Researcher: The binder covers a patch of strands, loops and a short helical stretch on a retropepsin domain-containing protein from the fungus Leucoagaricus sp. SymC.cos.

The target is MATLRVIPVLINKVCEEEALLDSGSQIVSMSCEAASACKITWDPELTINMQSANGQITKTCSLAKNIPFIFGNVTIHLQVHVMEQAPYRVLLGRPCNVITESQITNSTEGHQFISITDPNTGEHVSLSTYL

The starting binder, a 90-residue miniprotein, is QKYRDSSPLPYPLPNPVKWGYIEALAADDYDYSAEDAKRFFKNATEEDIKALIEFIKKRKKKYKKKKAMYYFLDYALTRIEKVYEELFNQ

A model of the two together, with the target as the first chain:
């Protein structure tokens, strides 16, 4: 089982979460439970079908637009796919990595850090990741 | 687009919010129809869309063609220019 690491994030200005870092995902997503806890609203009766990488139509999700994510002193707005069934609360996929130009650094002592850059201000933040 | 957005976006878009739209425009893994794209911008004026286009062009200049951000922005630019034509060039 691949072990994904997490970072702390403040979501929608109200909700502190440990978000999974997954550069293999093409989306930023949240479970319904996590989205509700973060006071994110979506219409569960209006859904968007998604096609997975293998061509199979997967379960529908709703899109929550332009949700602010704060990482230390860096704020970015992301499109959030709210998943009816997810084995995680918050997953940060490739869009987050590209927008923040993220980089992973591993120390000789086994600590891991993620460095991100605010695309508007150029400010940097380095966050410890955790298992 | 069939879902409701309970948090309408302000226009003109603040810069951090522009990155949310750049993400949506650059996503190539999802079938966002032309109608879905137009709904993202339904309250936008022509000037708002031009401002976003210029923002993308300006930021793309910061990156060499070897950077992932260059192609991310380039794809977003292509799609927003198509949206612009469909909304305003009739």
């Amino acid at each position: 089982m691949a072990t994904l690491r997490v970072i702390p994030v403040l979501i929608n200005k109200v909700c502190e979460e440990e978000a999974l870092l997954d550069s293999g995902s093409q989306i930023v997503s949240m479970s319904c439970e996590a989205a509700s806890a973060c006071k994110i609203t979506w219409d569960p009766e209006l859904t968007i079908n998604m096609q997975s990488a293998n061509g199979q139509i997967t379960k529908t999700c709703s899109l929550a637009k332009n949700i602010p994510f704060i990482f230390g002193n860096v704020t970015i707005h992301l499109q959030v796919h709210v998943m009816e069934q997810a084995p995680y609360r918050v997953l940060l996929g490739r869009p987050c990595n590209v927008i923040t130009e993220s980089q992973i650094t591993n120390s000789t002592e086994g600590h891991q850090f993620i460095s991100i850059t605010d695309p508007n201000t150029g400010e940097h933040v380095s966050l410890s990741t955790y298992l | 687009q069939k879902y409701r957005d309970s948090s309408p976006l302000p226009y003109p878009l603040p810069n951090p919010v522009k990155w949310g739209y750049i993400e949506a425009l650059a996503a190539d893994d999802y079938d966002y129809s032309a109608e879905d794209a137009k709904r993202f911008f339904k309250n936008a004026t022509e000037e708002d869309i031009k401002a976003l286009i210029e923002f993308i062009k300006k930021r793309k200049k910061k990156y060499k063609k070897k950077k992932a951000m260059y192609y991310f922005l380039d794809y977003a630019l292509t799609r927003i220019e198509k949206v612009y034509e469909e909304l305003f060039n009739q």

How do they meet?

Modeller: The binder's first helix lies along the target strand carrying His77 and Gln79, its second reaches Leu63 and Lys65, and its fourth covers Val98 and Ile99. All structures and outcomes here are computed predictions, not measurements.

Researcher: What does W19L/R59Q/I80L do?

Modeller: Predicted binding is reduced, and the variant has no reliable pose. The binder's Trp19 lies against target Ile99 and Pro119 and hydrogen-bonds to Asn120, while its Arg59 bonds to the Pro119 backbone. Leucine is smaller than tryptophan and has no side-chain donor, which may matter, though the edits cannot be separated.

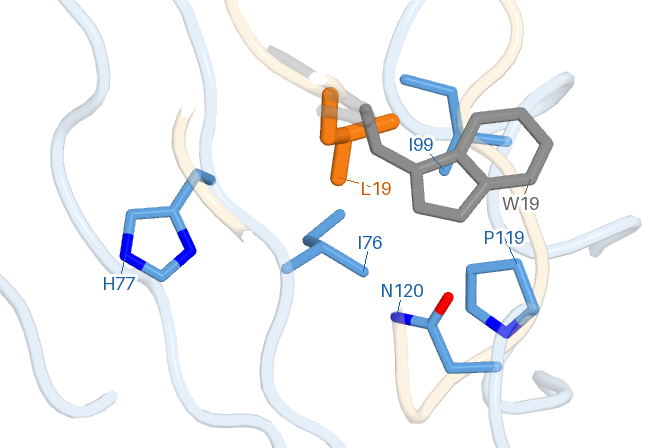
W19L overlaid on the earlier pose near target Ile99, Pro119 and Asn120, with the old side chain gray, the new orange and the target blue. Dashes in these pictures mark polar contacts in a single prediction; some don't hold up in repeat predictions, and the text doesn't count them.

Researcher: And Q1R/W19G/A24P?

Modeller: It scores below the start, with its placement uncertain. Glycine removes the binder's Trp19 ring, and proline replaces Ala24, which rests on target Gln79. Both residues tend to destabilize helices, so the first helix may suffer.

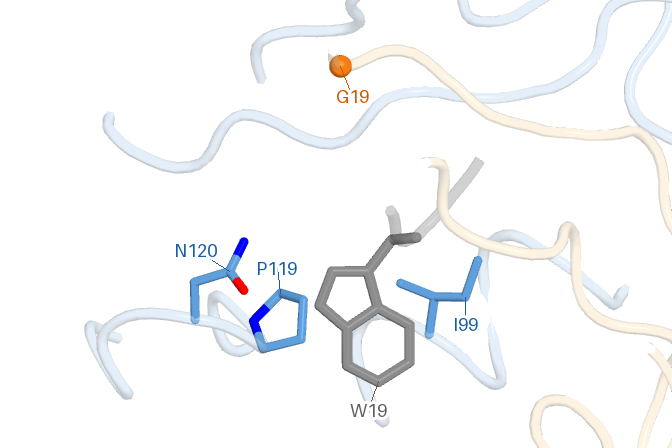
W19G overlaid on the earlier pose near target Ile99, Pro119 and Asn120.

Researcher: How about R59E/Y63K?

Modeller: Predicted binding is essentially unchanged, so the start stays. Binder position 59 loses its bond to target Pro119, and position 63 trades a faint touch on Glu101 for one on Pro119. The binder's Lys66 gains a salt bridge to Glu101, perhaps compensating.

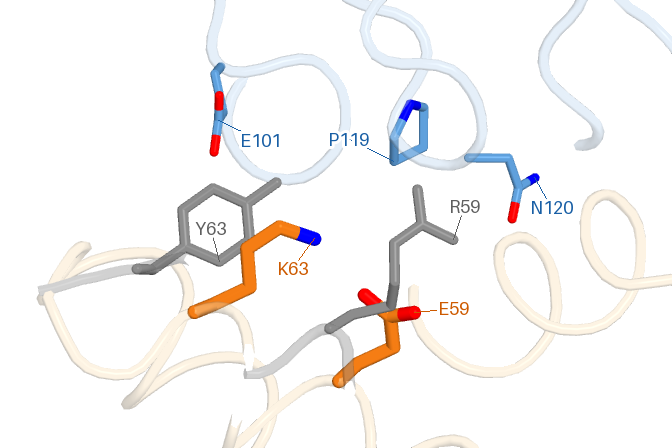
R59E and Y63K with target Glu101, Pro119 and Asn120.

Researcher: What comes of R4H/L9Y/G20Q?

Modeller: A predicted loss, with no dependable pose. Binder positions 4 and 9 have little contact, but Gly20 makes backbone hydrogen bonds to target His77 and Gln79. Glutamine may be too long for such a close approach.

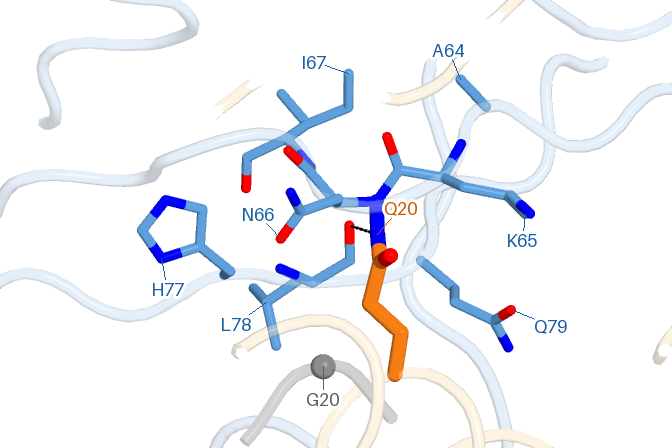
G20Q near target Asn66, His77, Leu78 and Gln79.

Researcher: And Q1E/R4Y/F72R?

Modeller: This is computed to be unfavorable, and the docking is unresolved. Of the edited binder residues, only Phe72 has steady contacts, with target Val98 and Ile99. Arginine would bring charge to that greasy patch, near the target's Arg94, a plausible cause.

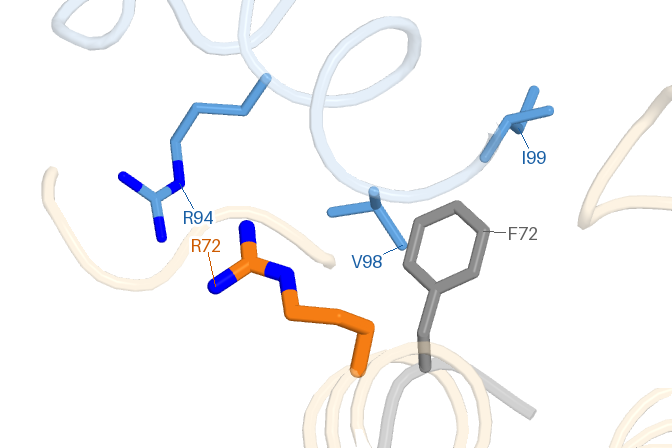
F72R near target Arg94, Val98 and Ile99.

Researcher: What about S7T/P16N/D31L?

Modeller: Predicted binding is improved, making this the best design so far. The binder's Asn16 sits against target His77 as proline did, and positions 7 and 31 have no steady contact before or after. These contacts don't explain the gain.

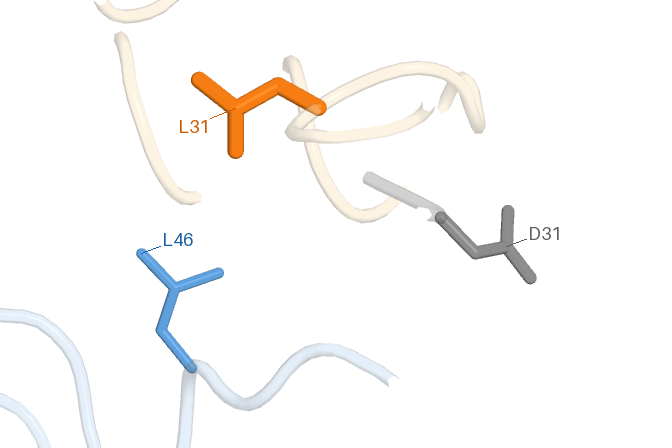
D31L near target Leu46, with the old binder overlaid on the new pose.

Researcher: What does R4H/N15K do on that background?

Modeller: It is expected to reduce affinity sharply, and no pose is trustworthy. The binder's Arg4 only grazes target Thr41, Trp42 and Asp43, and its Asn15 brushes Asn120. Such light contacts leave the size of the loss unexplained.

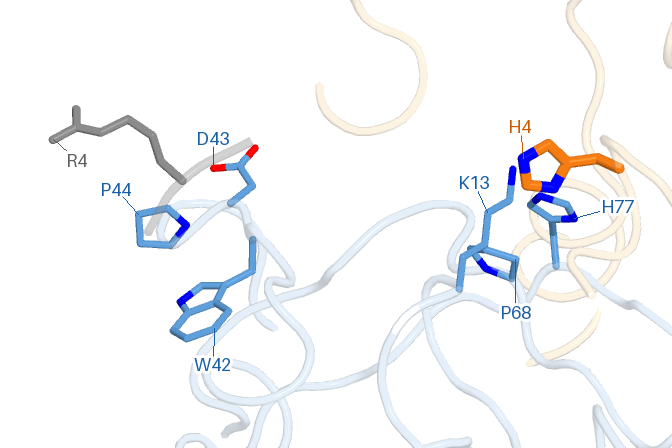
R4H overlaid on the earlier pose near target Trp42, Asp43 and Pro44.

Researcher: And V17L/F55Y?

Modeller: It scores level with the best design so far and is not kept. The binder's longer Leu17 reaches target Asn66 as well as His77, and its Glu23 now meets Leu78. Tyr55 skims target Asn120 as phenylalanine did. Extra contact need not bring a predicted gain.

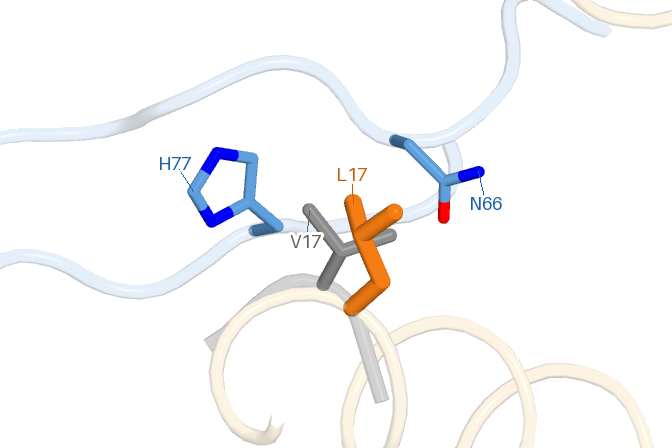
V17L with target Asn66 and His77.

Researcher: How does A24Y/D36T/M69K fare?

Modeller: The predicted loss is large, and the binder has no settled position. Tyrosine may crowd target Gln79 where the binder's Ala24 fits, and lysine puts a charge where Met69 covers target Val98 and Ile99. Binder Asp36 has no steady contact to lose.

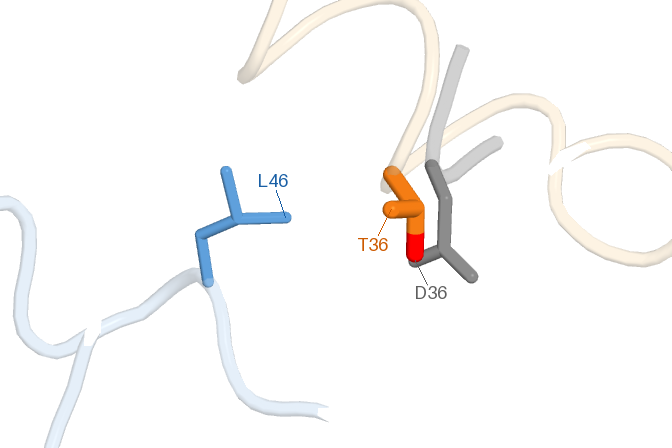
D36T overlaid on the earlier pose near target Leu46.

Researcher: What about R4G/S6G/G20A?

Modeller: It is expected to enhance affinity and becomes the best design so far. The pose shifts, and the binder's Gly4 makes backbone hydrogen bonds with target Thr41, Lys65 and Asn66, while Gly6 lightly touches Thr41. Neighboring Gln1, Lys2 and Tyr3 engage target Lys65, Asn66 and His77, respectively. Glycine's flexibility may let this tail lie flat. The binder's Ala20 gives up a backbone bond to target Gln79 but nestles against His77, Leu78 and Gln79. No single edit can be credited.

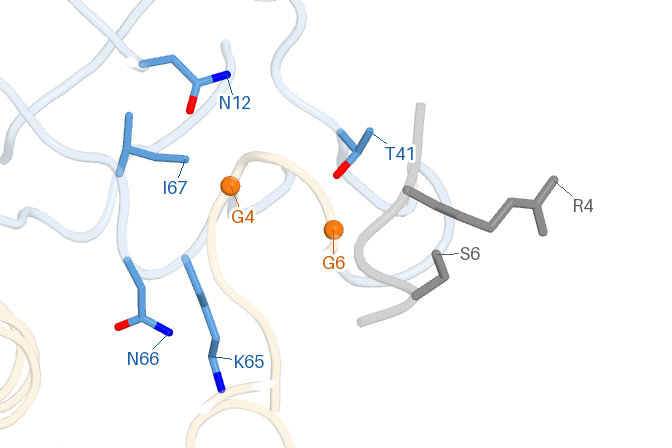
R4G and S6G near target Thr41, Lys65 and Asn66, with the old binder overlaid on the new pose.

Researcher: And E23I/F40I/R59E?

Modeller: Predicted binding is greatly reduced, with no credible pose. The binder's Glu23 bonds to the target's Gln79 backbone, which an isoleucine side chain cannot do, and its Phe40 spreads across Leu63, Lys65 and Gln79. Binder Arg59 now bonds to target Asn120, but R59E was tolerated earlier, so the other edits are likelier causes.

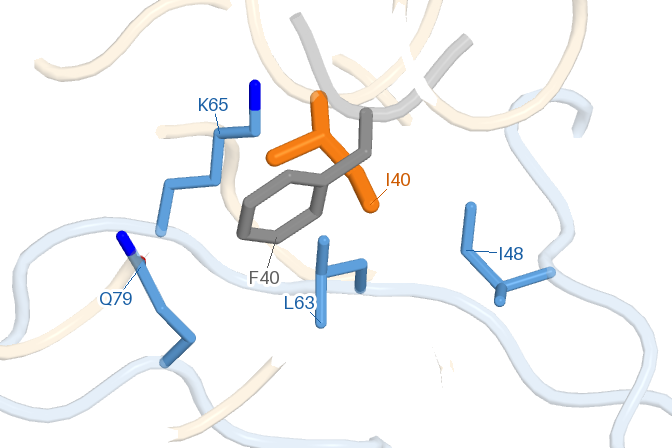
F40I overlaid on the earlier pose near target Leu63, Lys65 and Gln79.

Researcher: What does L9A/N15F give?

Modeller: It scores far below the best design so far and cannot be placed reliably. The binder's Leu9 and Asn15 only brush target Asn66 and Asn120, respectively. Both variants replacing Asn15 fare badly, so it might help start the first helix, though neither isolates it.

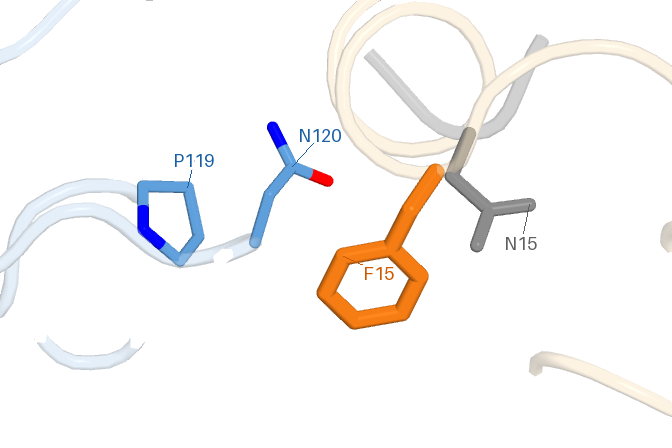
N15F near target Pro119 and Asn120.

Researcher: How about A24E/Y32F/F41V?

Modeller: This is computed to be strongly unfavorable, leaving the pose in doubt. Binder Tyr32 and Phe41 have no steady target contact, though they may support the fold. Ala24 rests on target Gln79, and like the earlier proline and tyrosine, glutamate may not fit there.

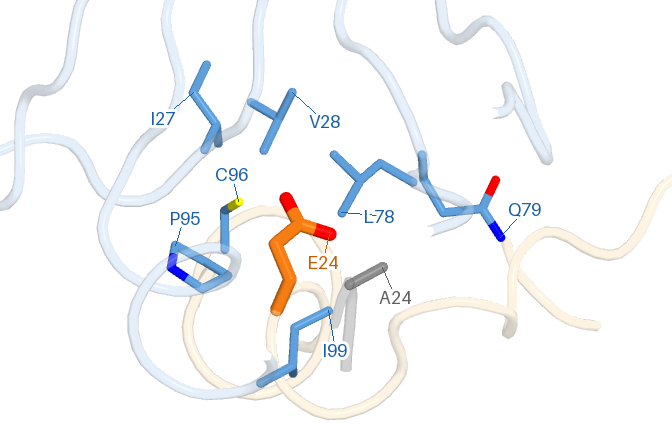
A24E overlaid on the earlier pose near target Leu78, Gln79 and Pro95.

Researcher: And A27L/D29F/F40Y?

Modeller: Predicted binding is much reduced, and the pose moves. The binder's Leu27 gains contact with target Pro95, Val98 and Ile99, and its Asp28 with Gln79 and His81. But position 29 leaves target Gln26, position 40 leaves Gln79, and the tail loses bonds to Thr41, Lys65 and Asn66. The new packing apparently fails to compensate.

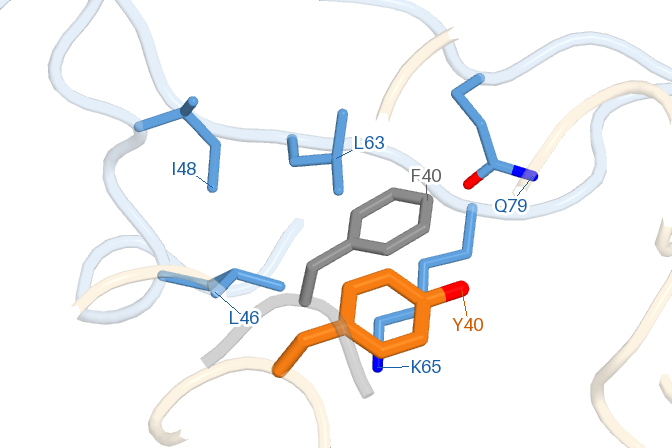
F40Y with target Leu63, Lys65 and Gln79.

Researcher: What about Y3D/G4Y/E23F?

Modeller: A large predicted loss, without a convincing pose. Aspartate removes the binder ring resting on target His77, tyrosine may obstruct Gly4's close backbone pairing, and phenylalanine cannot make Glu23's hydrogen bond to target Gln79. Any could be responsible.

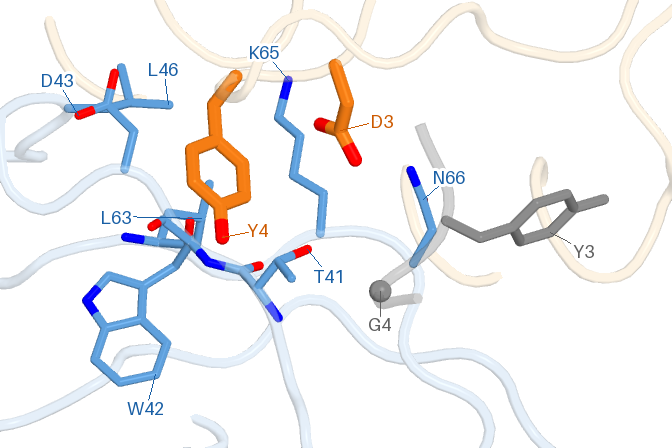
Y3D and G4Y overlaid on the earlier pose near target Thr41, Lys65 and Asn66.

Researcher: What does P8K do?

Modeller: It scores above the best design so far and replaces it. Neither proline nor lysine at this binder loop position holds a target contact. Elsewhere, the binder's Lys66 gains a salt bridge to target Glu101, and its Gln1 loses a bond to Lys65. The effect seems indirect, perhaps through loop flexibility.

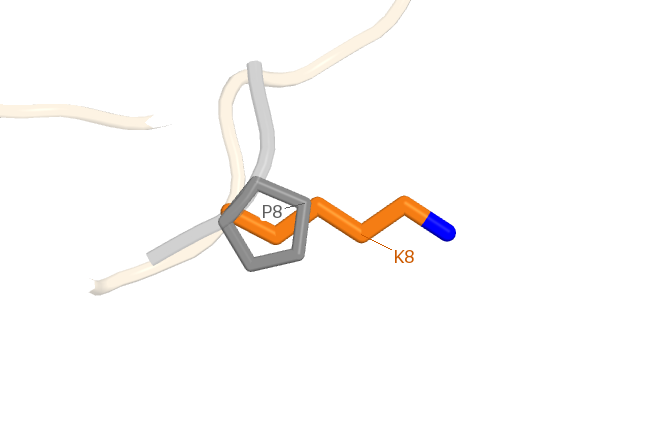
P8K, with no target residue close enough to be drawn.

Researcher: And W19F/A20Q/D28S?

Modeller: It is expected to reduce affinity considerably, and its placement is unclear. Phenylalanine keeps a ring at binder position 19 but lacks tryptophan's donor for target Asn120. Glutamine at 20 may again crowd the target's His77 strand. Binder Asp28 merely grazes target Gln26.

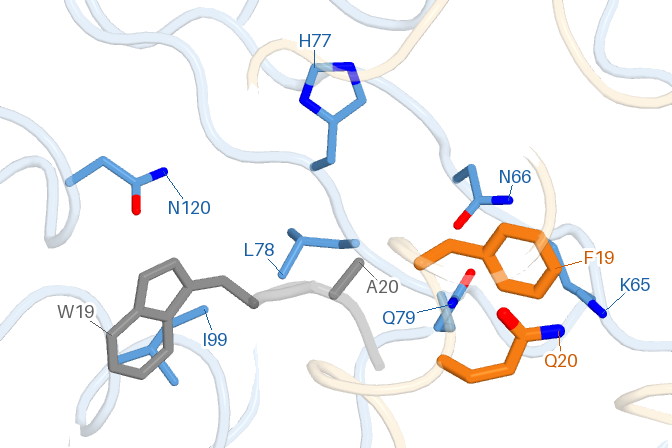
W19F and A20Q overlaid on the earlier pose near target His77, Gln79, Ile99 and Asn120.

Researcher: How does E23Q/A27E fare?

Modeller: There is a predicted gain, and both edits carry forward. The binder's Glu27 forms a salt bridge with target Arg94 and lies against Pro95, which alanine hardly reached. Gln23 keeps the bond to the target's Gln79 backbone and packs with Leu78, Gln79 and Ile99, where a neutral amide may be easier to bury than a charge. Binder Ala20, Asp29 and Tyr30 add hydrogen bonds to target Gln79, His81 and Val28, respectively. The edits' separate shares are unknown.

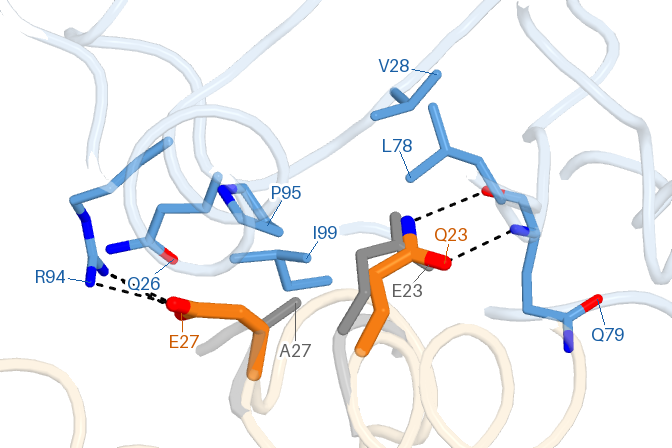
E23Q and A27E with target Gln79, Arg94, Pro95 and Ile99.

Researcher: And N16D/E27L/R59M?

Modeller: This is computed to be highly unfavorable. Binder Leu27 still meets target Pro95 but cannot pair with Arg94. Asp16 stays on target His77 but loses the bond Asn16 now makes to Asn120, and Met59 drops a faint Asn120 contact. The tail also loses backbone bonds to target Lys65 and Asn66. Those polar losses seem to outweigh added packing on His77, Pro95 and Ile48.

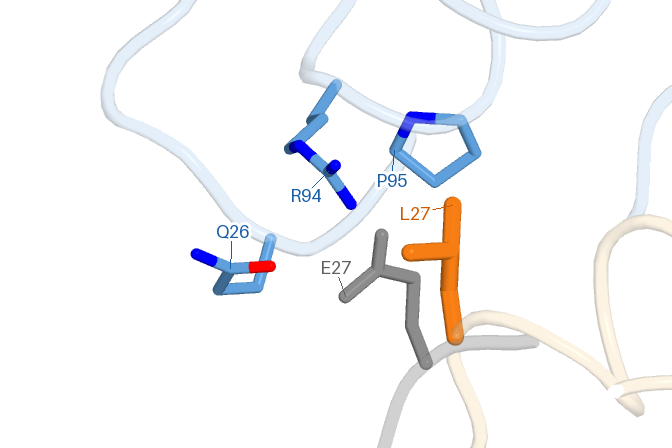
E27L with target Gln26, Arg94 and Pro95.

Researcher: Which design is best overall?

Modeller: The one combining S7T/P16N/D31L, R4G/S6G/G20A, P8K and E23Q/A27E. It scores far above the start, with a confidently predicted interface.

Its sequence is QKYGDGTKLPYPLPNNVKWAYIQALAEDDYLYSAEDAKRFFKNATEEDIKALIEFIKKRKKKYKKKKAMYYFLDYALTRIEKVYEELFNQ

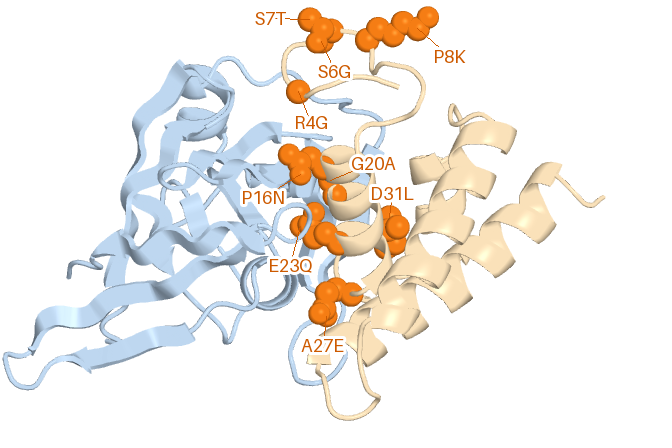
The final complex, with the target pale blue, the binder pale orange and the side chains that differ from the start as orange spheres.

Researcher: What does this target want from a binder?

Modeller: The predictions favor a helix lying close to the target strand from His77 to Gln79, with small residues at binder positions 20 and 24 and a hydrogen-bonding glutamine at 23. They favor Trp19 and Asn16 beside target Asn120, glutamate at 27 facing Arg94, and a tail with Tyr3 on His77 and Gly4 pairing with the target's backbone. Hydrophobic Met69 and Phe72 cover target Val98 and Ile99, while Phe40 and Tyr30 cover Leu63 and Gln79.

They disfavor bulk at binder positions 4, 20 and 24, positive charge at 69 or 72, purely hydrophobic residues at 23 or 27, and replacing Trp19 or Asn15. Most of these preferences are inferred from edits made together, so each remains tentative.